# Tuning a nanobody against an ACT domain-containing protein

The target is an ACT domain-containing protein from Entotheonella, possibly just one domain of it.

Target sequence: MSCILRIILNSVNSLDEFKSIFSDNNIEIRHLNSDKSKYVILLEFNENIILDTLESYIEANQSDIISYRFIISIDTEYDTRIIDVPDNVVEAIRRLGGDVRFKYTFIDEDMDEDMDES

Starting nanobody, numbered sequentially along the chain: QVQLVESGGGSVQAGGSLRLSCAASGVGNNVLREGWFRQAPGKQREFVAAILVKVGYPYYADSVKGRFTITRDNAKNTMYLQMDSLKPEDTAVYYCNATVRFPGGRPENYWGQGTQVTVSS

Predicted complex (target, then binder):
């Protein structure tokens, strides 16, 4: 299970600010595929995220943020699964709001072995 | 009613130091971010340094990291930029900027009038 915060921005200044503040975090940055004037930040959400700093960044850049979303990715060998969302992720969702998306990927051990040989 | 007043600009030889101040009035406890931008003749205005005020988190442009230090006295609503190891390329007009959100409003940007910094070889 992994958690990513996706932020969409329309300002290079807000993007550069994000890079400066979160330089020690795991981030990926690209243009939005459907509109190259917009930027996409993918921030890996882990124990090193300081929520007060992230919240302050979002508040100060509210006019440049188009949207943000938590993406919780789950890989499983089963057709059903119970997961526990980490407490810091639950707190982040509660404090920041925004959309939450669950991404489910079924992994078959036999299928994975065949795909690796391909 | 929001006013930002810069002070501390001047002329200095390369390797020297200057300290800029920005006094904010009419802002109360509503400042989200405060910082410095600069503009040299014939160039676009560029970011220098800023603070996320609620958390006290400073950040810097790569060109000034390690040489400039930004601090804020929250009780006085006054921000400072300590500029050390100055280079001729630091010559510019320096502008104070604040992002302020009053209750019920949207964040808005305010600017000072600028203060000249000149660094001679």

Every structure and every effect on binding here is a computational prediction, not a measurement.

## The CDR loops against the target's helices

Round 1 combines R33W and Y57M. The binder's Arg33, in CDR1, forms a salt bridge with target Glu17, lies against Ala60 and hydrogen-bonds to Asn61. Its Tyr57, in CDR2, rests on target Ile21 and Thr53 and hydrogen-bonds to the Ile21 backbone. The pair ranks far worse than the starting design, our first reference. No reliable binding pose emerges; losing the charge opposite Glu17 is one plausible cause.

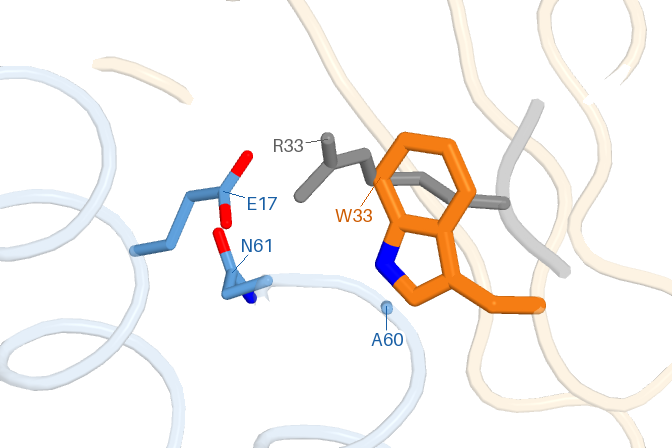
R33W beside target Glu17, Ala60 and Asn61, with the old side chain gray, the new one orange and target residues blue. Only one of the repeated predictions is pictured each time, with dashes for its possible hydrogen bonds; the text follows the consensus of the predictions, so the two can differ.

Round 2 replaces the same partners of target Glu17 and Ile21, using R33F and Y57G. This is predicted to impair binding severely, and the nanobody's placement is uncertain. Phenylalanine cannot form a salt bridge and glycine has no side chain to pack, so either could be responsible.

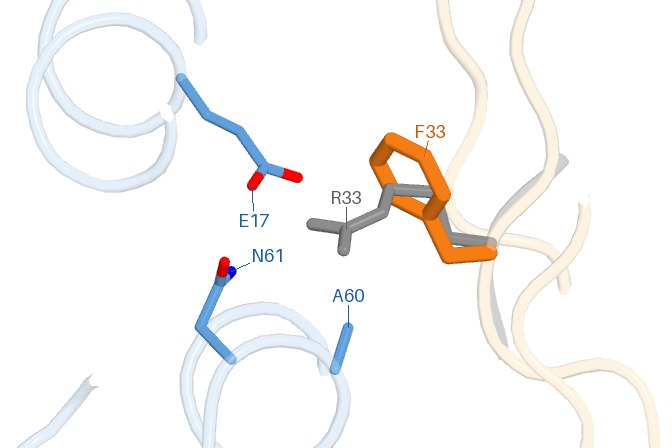
R33F, laid onto the reference pose, near target Glu17, Ala60 and Asn61.

Round 3 tries L32I and T99Y. Binder Leu32 lies against target Glu59 and Ala60, while Thr99 in CDR3 only grazes Ala60. The variant underperforms badly in silico. Ile32 keeps both contacts and Tyr99 presses on Ala60, but binder Lys54 loses its salt bridge to target Glu59. Added bulk or altered branching may be shifting the loops.

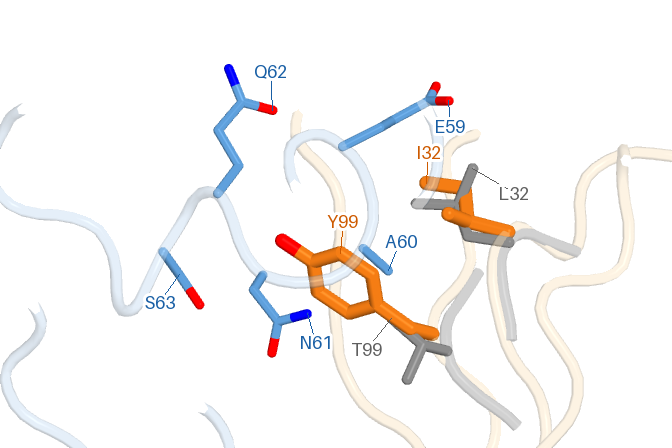
L32I and T99Y with target residues Glu59 through Ser63.

Round 4 brings R33K, Y57R and Y59E, changing the two earlier sites and binder Tyr59, which covers target Glu17, Ser20 and Ile21. The combination is computed to be strongly unfavorable and yields no dependable pose. Lysine preserves the positive charge, so suspicion falls more on losing both rings and placing an acid near Glu17.

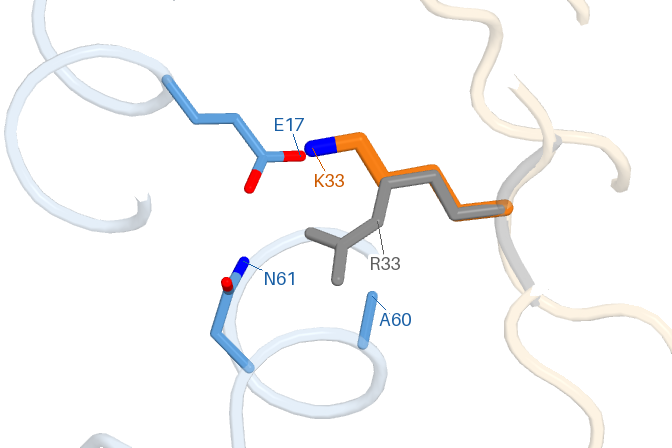
R33K, laid onto the reference pose, near target Glu17, Ala60 and Asn61.

Round 5 pairs Y57F with T99A, removing the hydroxyl that bonds to target Ile21 and trimming the side chain that brushes Ala60. It ranks better and becomes the reference. Binder Phe57 still covers target Ile21 and Thr53, and Ala99 still skims Ala60. The hydrogen bond seems dispensable, though the contacts do not explain the gain.

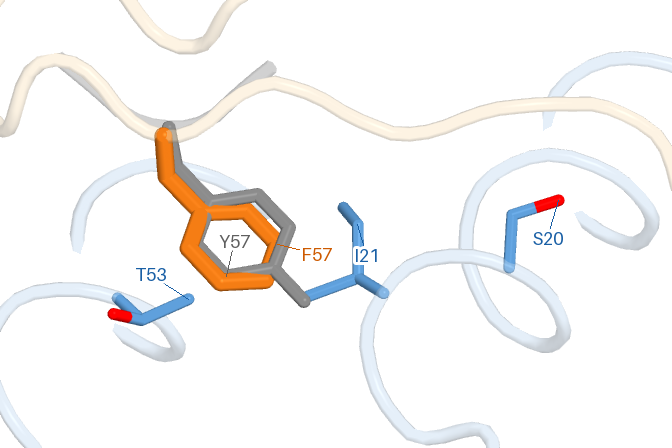
Y57F with target Ser20, Ile21 and Thr53.

Round 6 makes L32V and P107A, where the leucine touches target Glu59 and Ala60 and the CDR3 proline sits on target Gln62. The mutations are predicted to improve binding, and both carry forward. Val32 now meets target Ser56, Ala107 makes only glancing contact, and binder Asn109 gains a hydrogen bond to the Ala60 backbone, although Arg33 loses its bond to target Asn61. Smaller side chains may let the loops settle more comfortably.

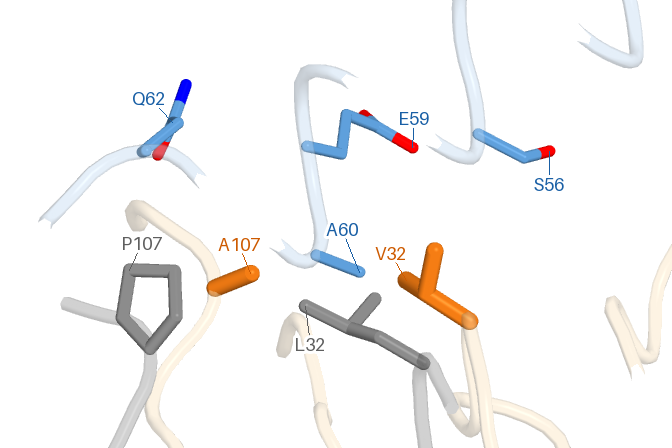
L32V and P107A with target Ser56, Glu59, Ala60 and Gln62.

## Around target Glu17, Ser20 and Ile21

Round 7 tests R33F, replacing the partner of target Glu17 and Ala60, with A107P, where alanine skims target Glu59 and Gln62. The result ranks far worse and cannot be placed with confidence. Since earlier designs dock with Pro107, losing the arginine is the likelier cause.

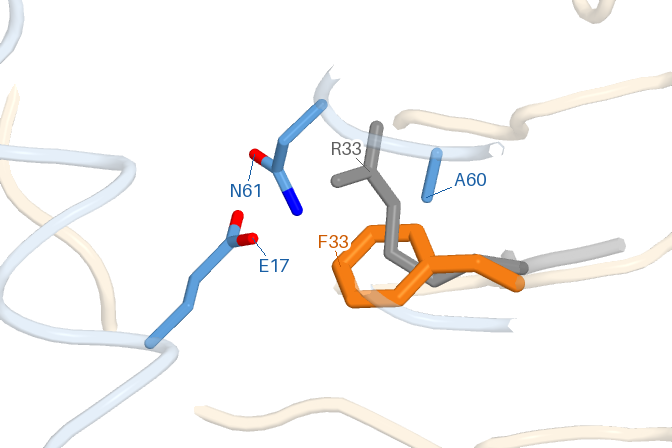
R33F with target Glu17, Ala60 and Asn61.

Round 8 introduces F57W and Y59R. In the reference, binder Phe57 touches target Ile21, while Tyr59 spans target Glu17, Ser20 and Ile21 and hydrogen-bonds to Glu17. The pair is predicted to be very harmful, leaving no trustworthy pose. Tryptophan may be too large, or arginine a poor substitute for the tyrosine ring.

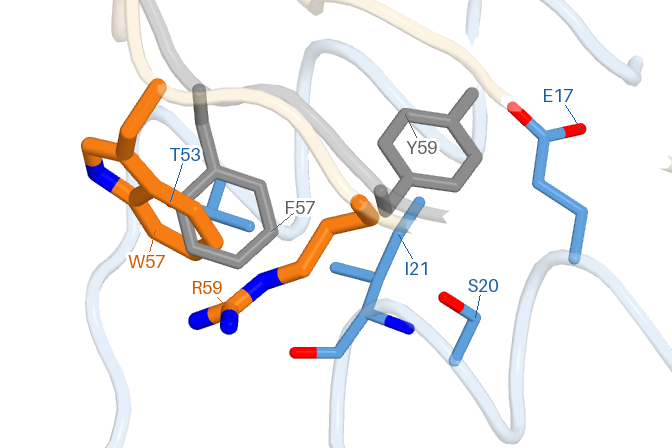
Y59R and F57W with target Glu17, Ser20, Ile21 and Thr53.

Round 9 changes that tyrosine through Y59T and adds K54S, at a CDR2 lysine that scarcely reaches target Ser56. It underperforms by a wide margin in silico. Ser54 gains a hydrogen bond to Ser56, but Thr59 touches only target Ser20 and Ile21. Losing contact with Glu17 may outweigh the new bond.

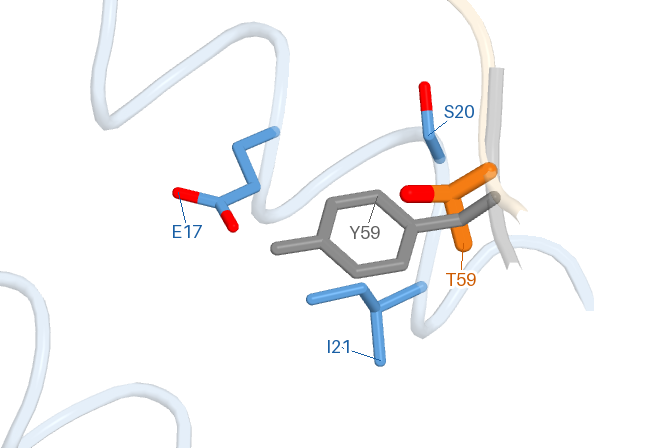
Y59T with target Glu17, Ser20 and Ile21.

Round 10 exchanges both rings over target Ile21 with F57L and Y59R. The change is computed to be highly unfavorable. Leu57 makes no lasting contact, Arg59 misses target Glu17 despite its complementary charge, and the backbone of binder Tyr60 loses its hydrogen bond to target Ser20. Shape may matter more than charge here.

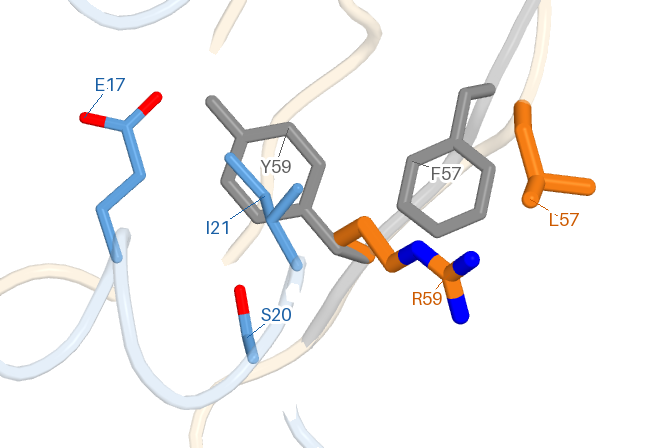
Y59R and F57L with target Glu17, Ser20 and Ile21.

## Along the target helix from Asp52 to Gln62

Round 11 makes A99G and R101K in CDR3, where the alanine now rests on target Ala60 and the arginine pairs with target Glu59. It ranks far below the reference. Lys101 keeps the salt bridge, but Gly99 loses Ala60, as does the hydrogen bond from binder Asn109. This points toward the missing methyl group or glycine's flexibility.

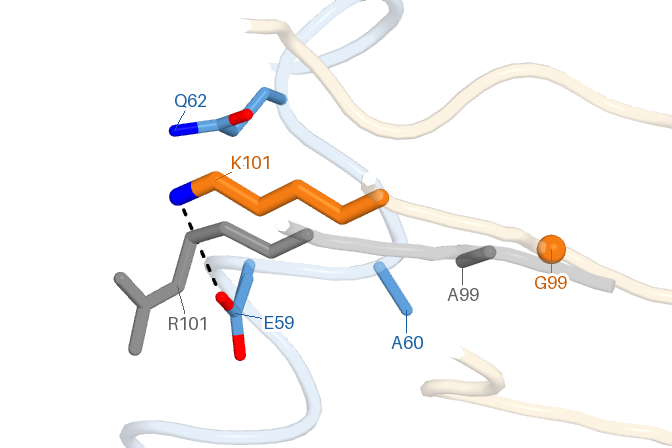
R101K and A99G with target Glu59, Ala60 and Gln62.

Round 12 tries L52F and A99N, enlarging a CDR2 leucine on target Thr53 and Ser56 and the alanine on target Ala60. Together they are predicted to impair binding. Phe52 additionally reaches the target's Ile21 and Tyr57, and Asn99 hydrogen-bonds to the Ala60 backbone while binder Asn109 lets go of it. The new bond may simply displace the old, and broader contact need not mean better fit.

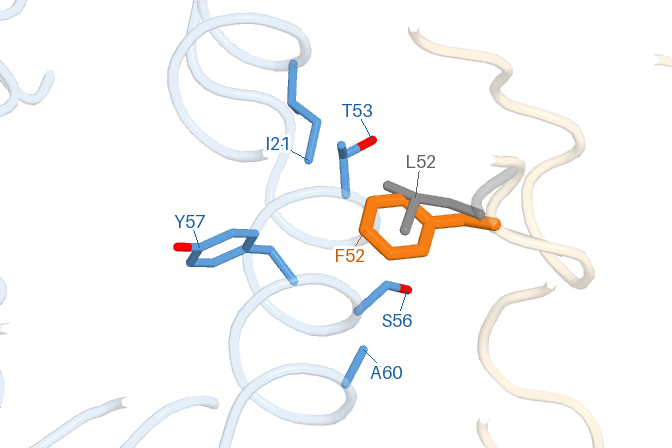
L52F with target Ile21, Thr53, Ser56, Tyr57 and Ala60.

Round 13 applies R33K and R101K to the arginines paired with target Glu17 and Glu59. The swap is predicted to be about neutral, and the reference stays. Both lysines keep the salt bridges, suggesting that positive charge is what counts and that the accompanying mutations drive the losses in rounds 4 and 11.

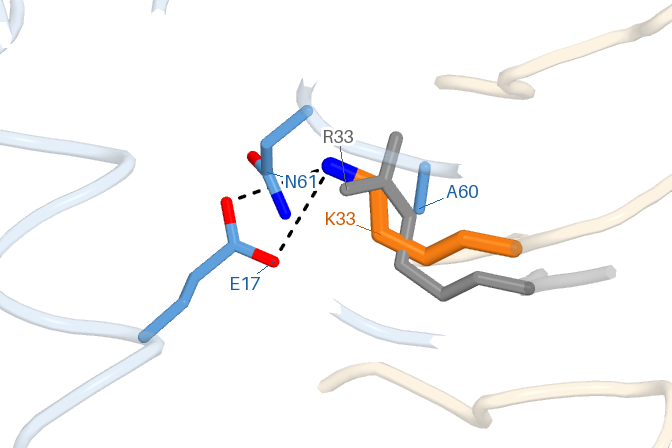
R33K with target Glu17, Ala60 and Asn61.

## CDR1 and its neighbors

Round 14 combines V31I, E34Q and F57L. Binder Val31 and Glu34 have no persistent target contact, and Phe57 leans on target Ile21. The variant outperforms the reference in silico and replaces it. Ile31 and Gln34 still make no stable contact, and Leu57 only brushes target Ile21 and Thr53, but binder Leu52 now meets Ile21 and Lys54 lies against target Asp52. Repacking of CDR2 could help, as could shedding a negative charge near an acidic surface; no mutation can be credited alone.

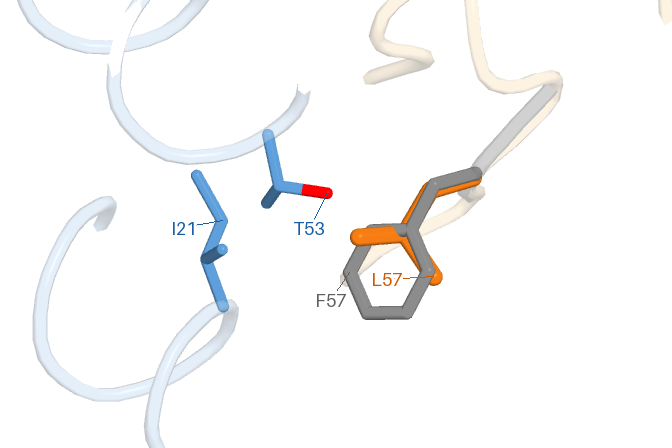
F57L with target Ile21 and Thr53.

Round 15 introduces V32K, at the valine on target Ser56 and Ala60, and Y59F, which removes the hydroxyl bonded to target Glu17. It ranks far worse. Lys32 gains a salt bridge to target Glu59, and Phe59 keeps its packing without the hydrogen bond. The backbones of framework Arg45 and Phe47 also lose their bonds to target Asn13. Either the missing hydroxyl or the longer side chain at 32 may unseat the nanobody.

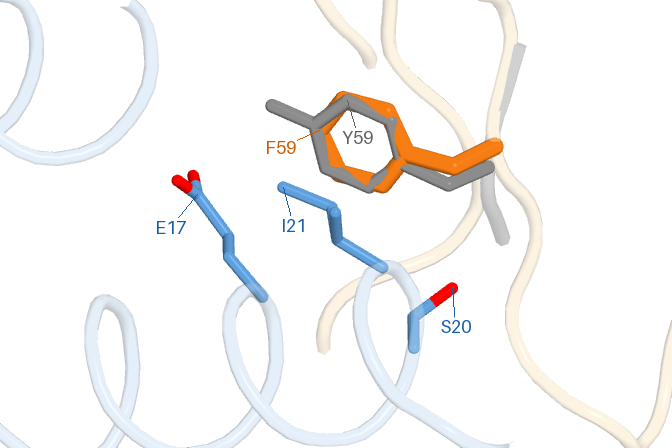
Y59F with target Glu17, Ser20 and Ile21.

Round 16 restores two starting residues with V32L and A99T, both at positions touching target Ala60. The reversal is computed to be unfavorable. Thr99 keeps that contact, Leu32 trades target Ser56 for Glu59, and binder Lys54 loses its salt bridge to target Asp52. This fits a preference for compact side chains here.

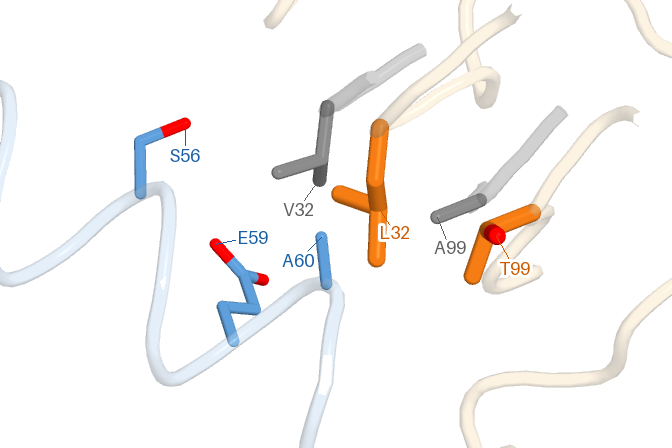
V32L and A99T with target Ser56, Glu59 and Ala60.

Round 17 makes R33P, Y59L and A99L, replacing two polar partners of target Glu17 and the alanine on target Ala60. The set is predicted to be very harmful, and no convincing pose remains. Neither proline nor leucine can supply those polar bonds, and Leu99 may add crowding.

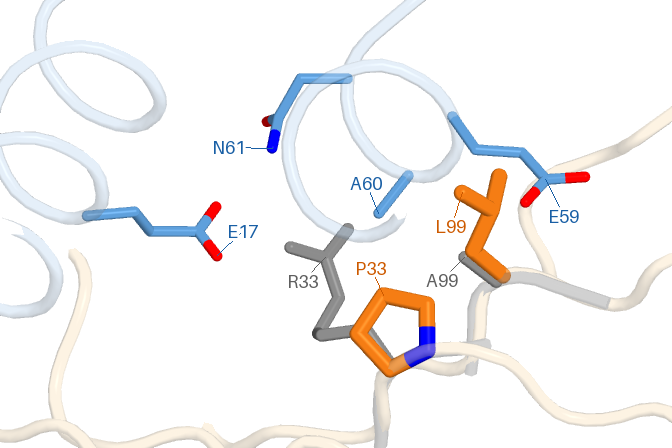
R33P and A99L, laid onto the reference pose, near target Glu17, Glu59, Ala60 and Asn61.

## The interface as a whole

The best design comes from round 14 and ranks far better than the start. It carries V31I, L32V, E34Q, Y57L, T99A and P107A.

Final sequence: QVQLVESGGGSVQAGGSLRLSCAASGVGNNIVRQGWFRQAPGKQREFVAAILVKVGLPYYADSVKGRFTITRDNAKNTMYLQMDSLKPEDTAVYYCNAAVRFPGGRAENYWGQGTQVTVSS

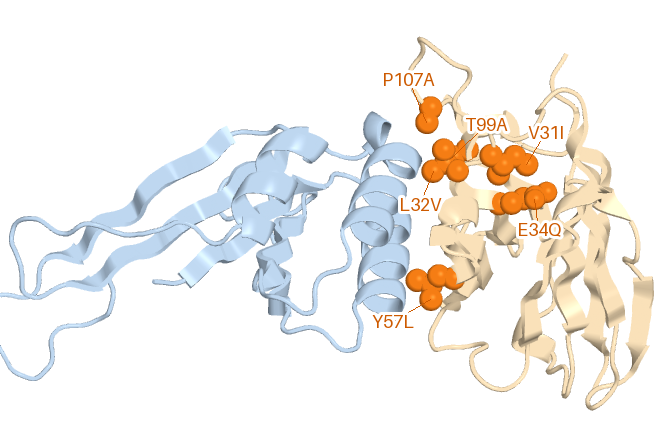
The whole final complex, with the target pale blue, the binder pale orange and side chains that differ from the start as orange spheres.

The predictions favor a binder that meets this target's acidic helices with positive charge: Arg33 opposite target Glu17 and Arg101 opposite target Glu59, with lysine tolerated at both. They also favor tyrosine at binder position 59, its ring covering target Ser20 and Ile21 and its hydroxyl reaching Glu17. Every variant lacking that tyrosine or the charge at 33 ranks far worse, although each carries other mutations too.

Along target Ser56 to Gln62, the preferred binder residues are compact: Val32, Ala99 and Ala107, with Asn109 bonding to the target's Ala60 backbone. In CDR2, Leu52 supplies hydrophobic packing, Lys54 pairs with target Asp52, and position 57 need not be aromatic. Framework contacts with target Asn13, Asp16 and Ser20 round out the modelled interface.

The rankings argue against removing the partners of target Glu17, enlarging binder positions 32, 52 or 99, or cutting 99 down to glycine. An added hydrogen bond or salt bridge is not in itself enough to improve predicted binding.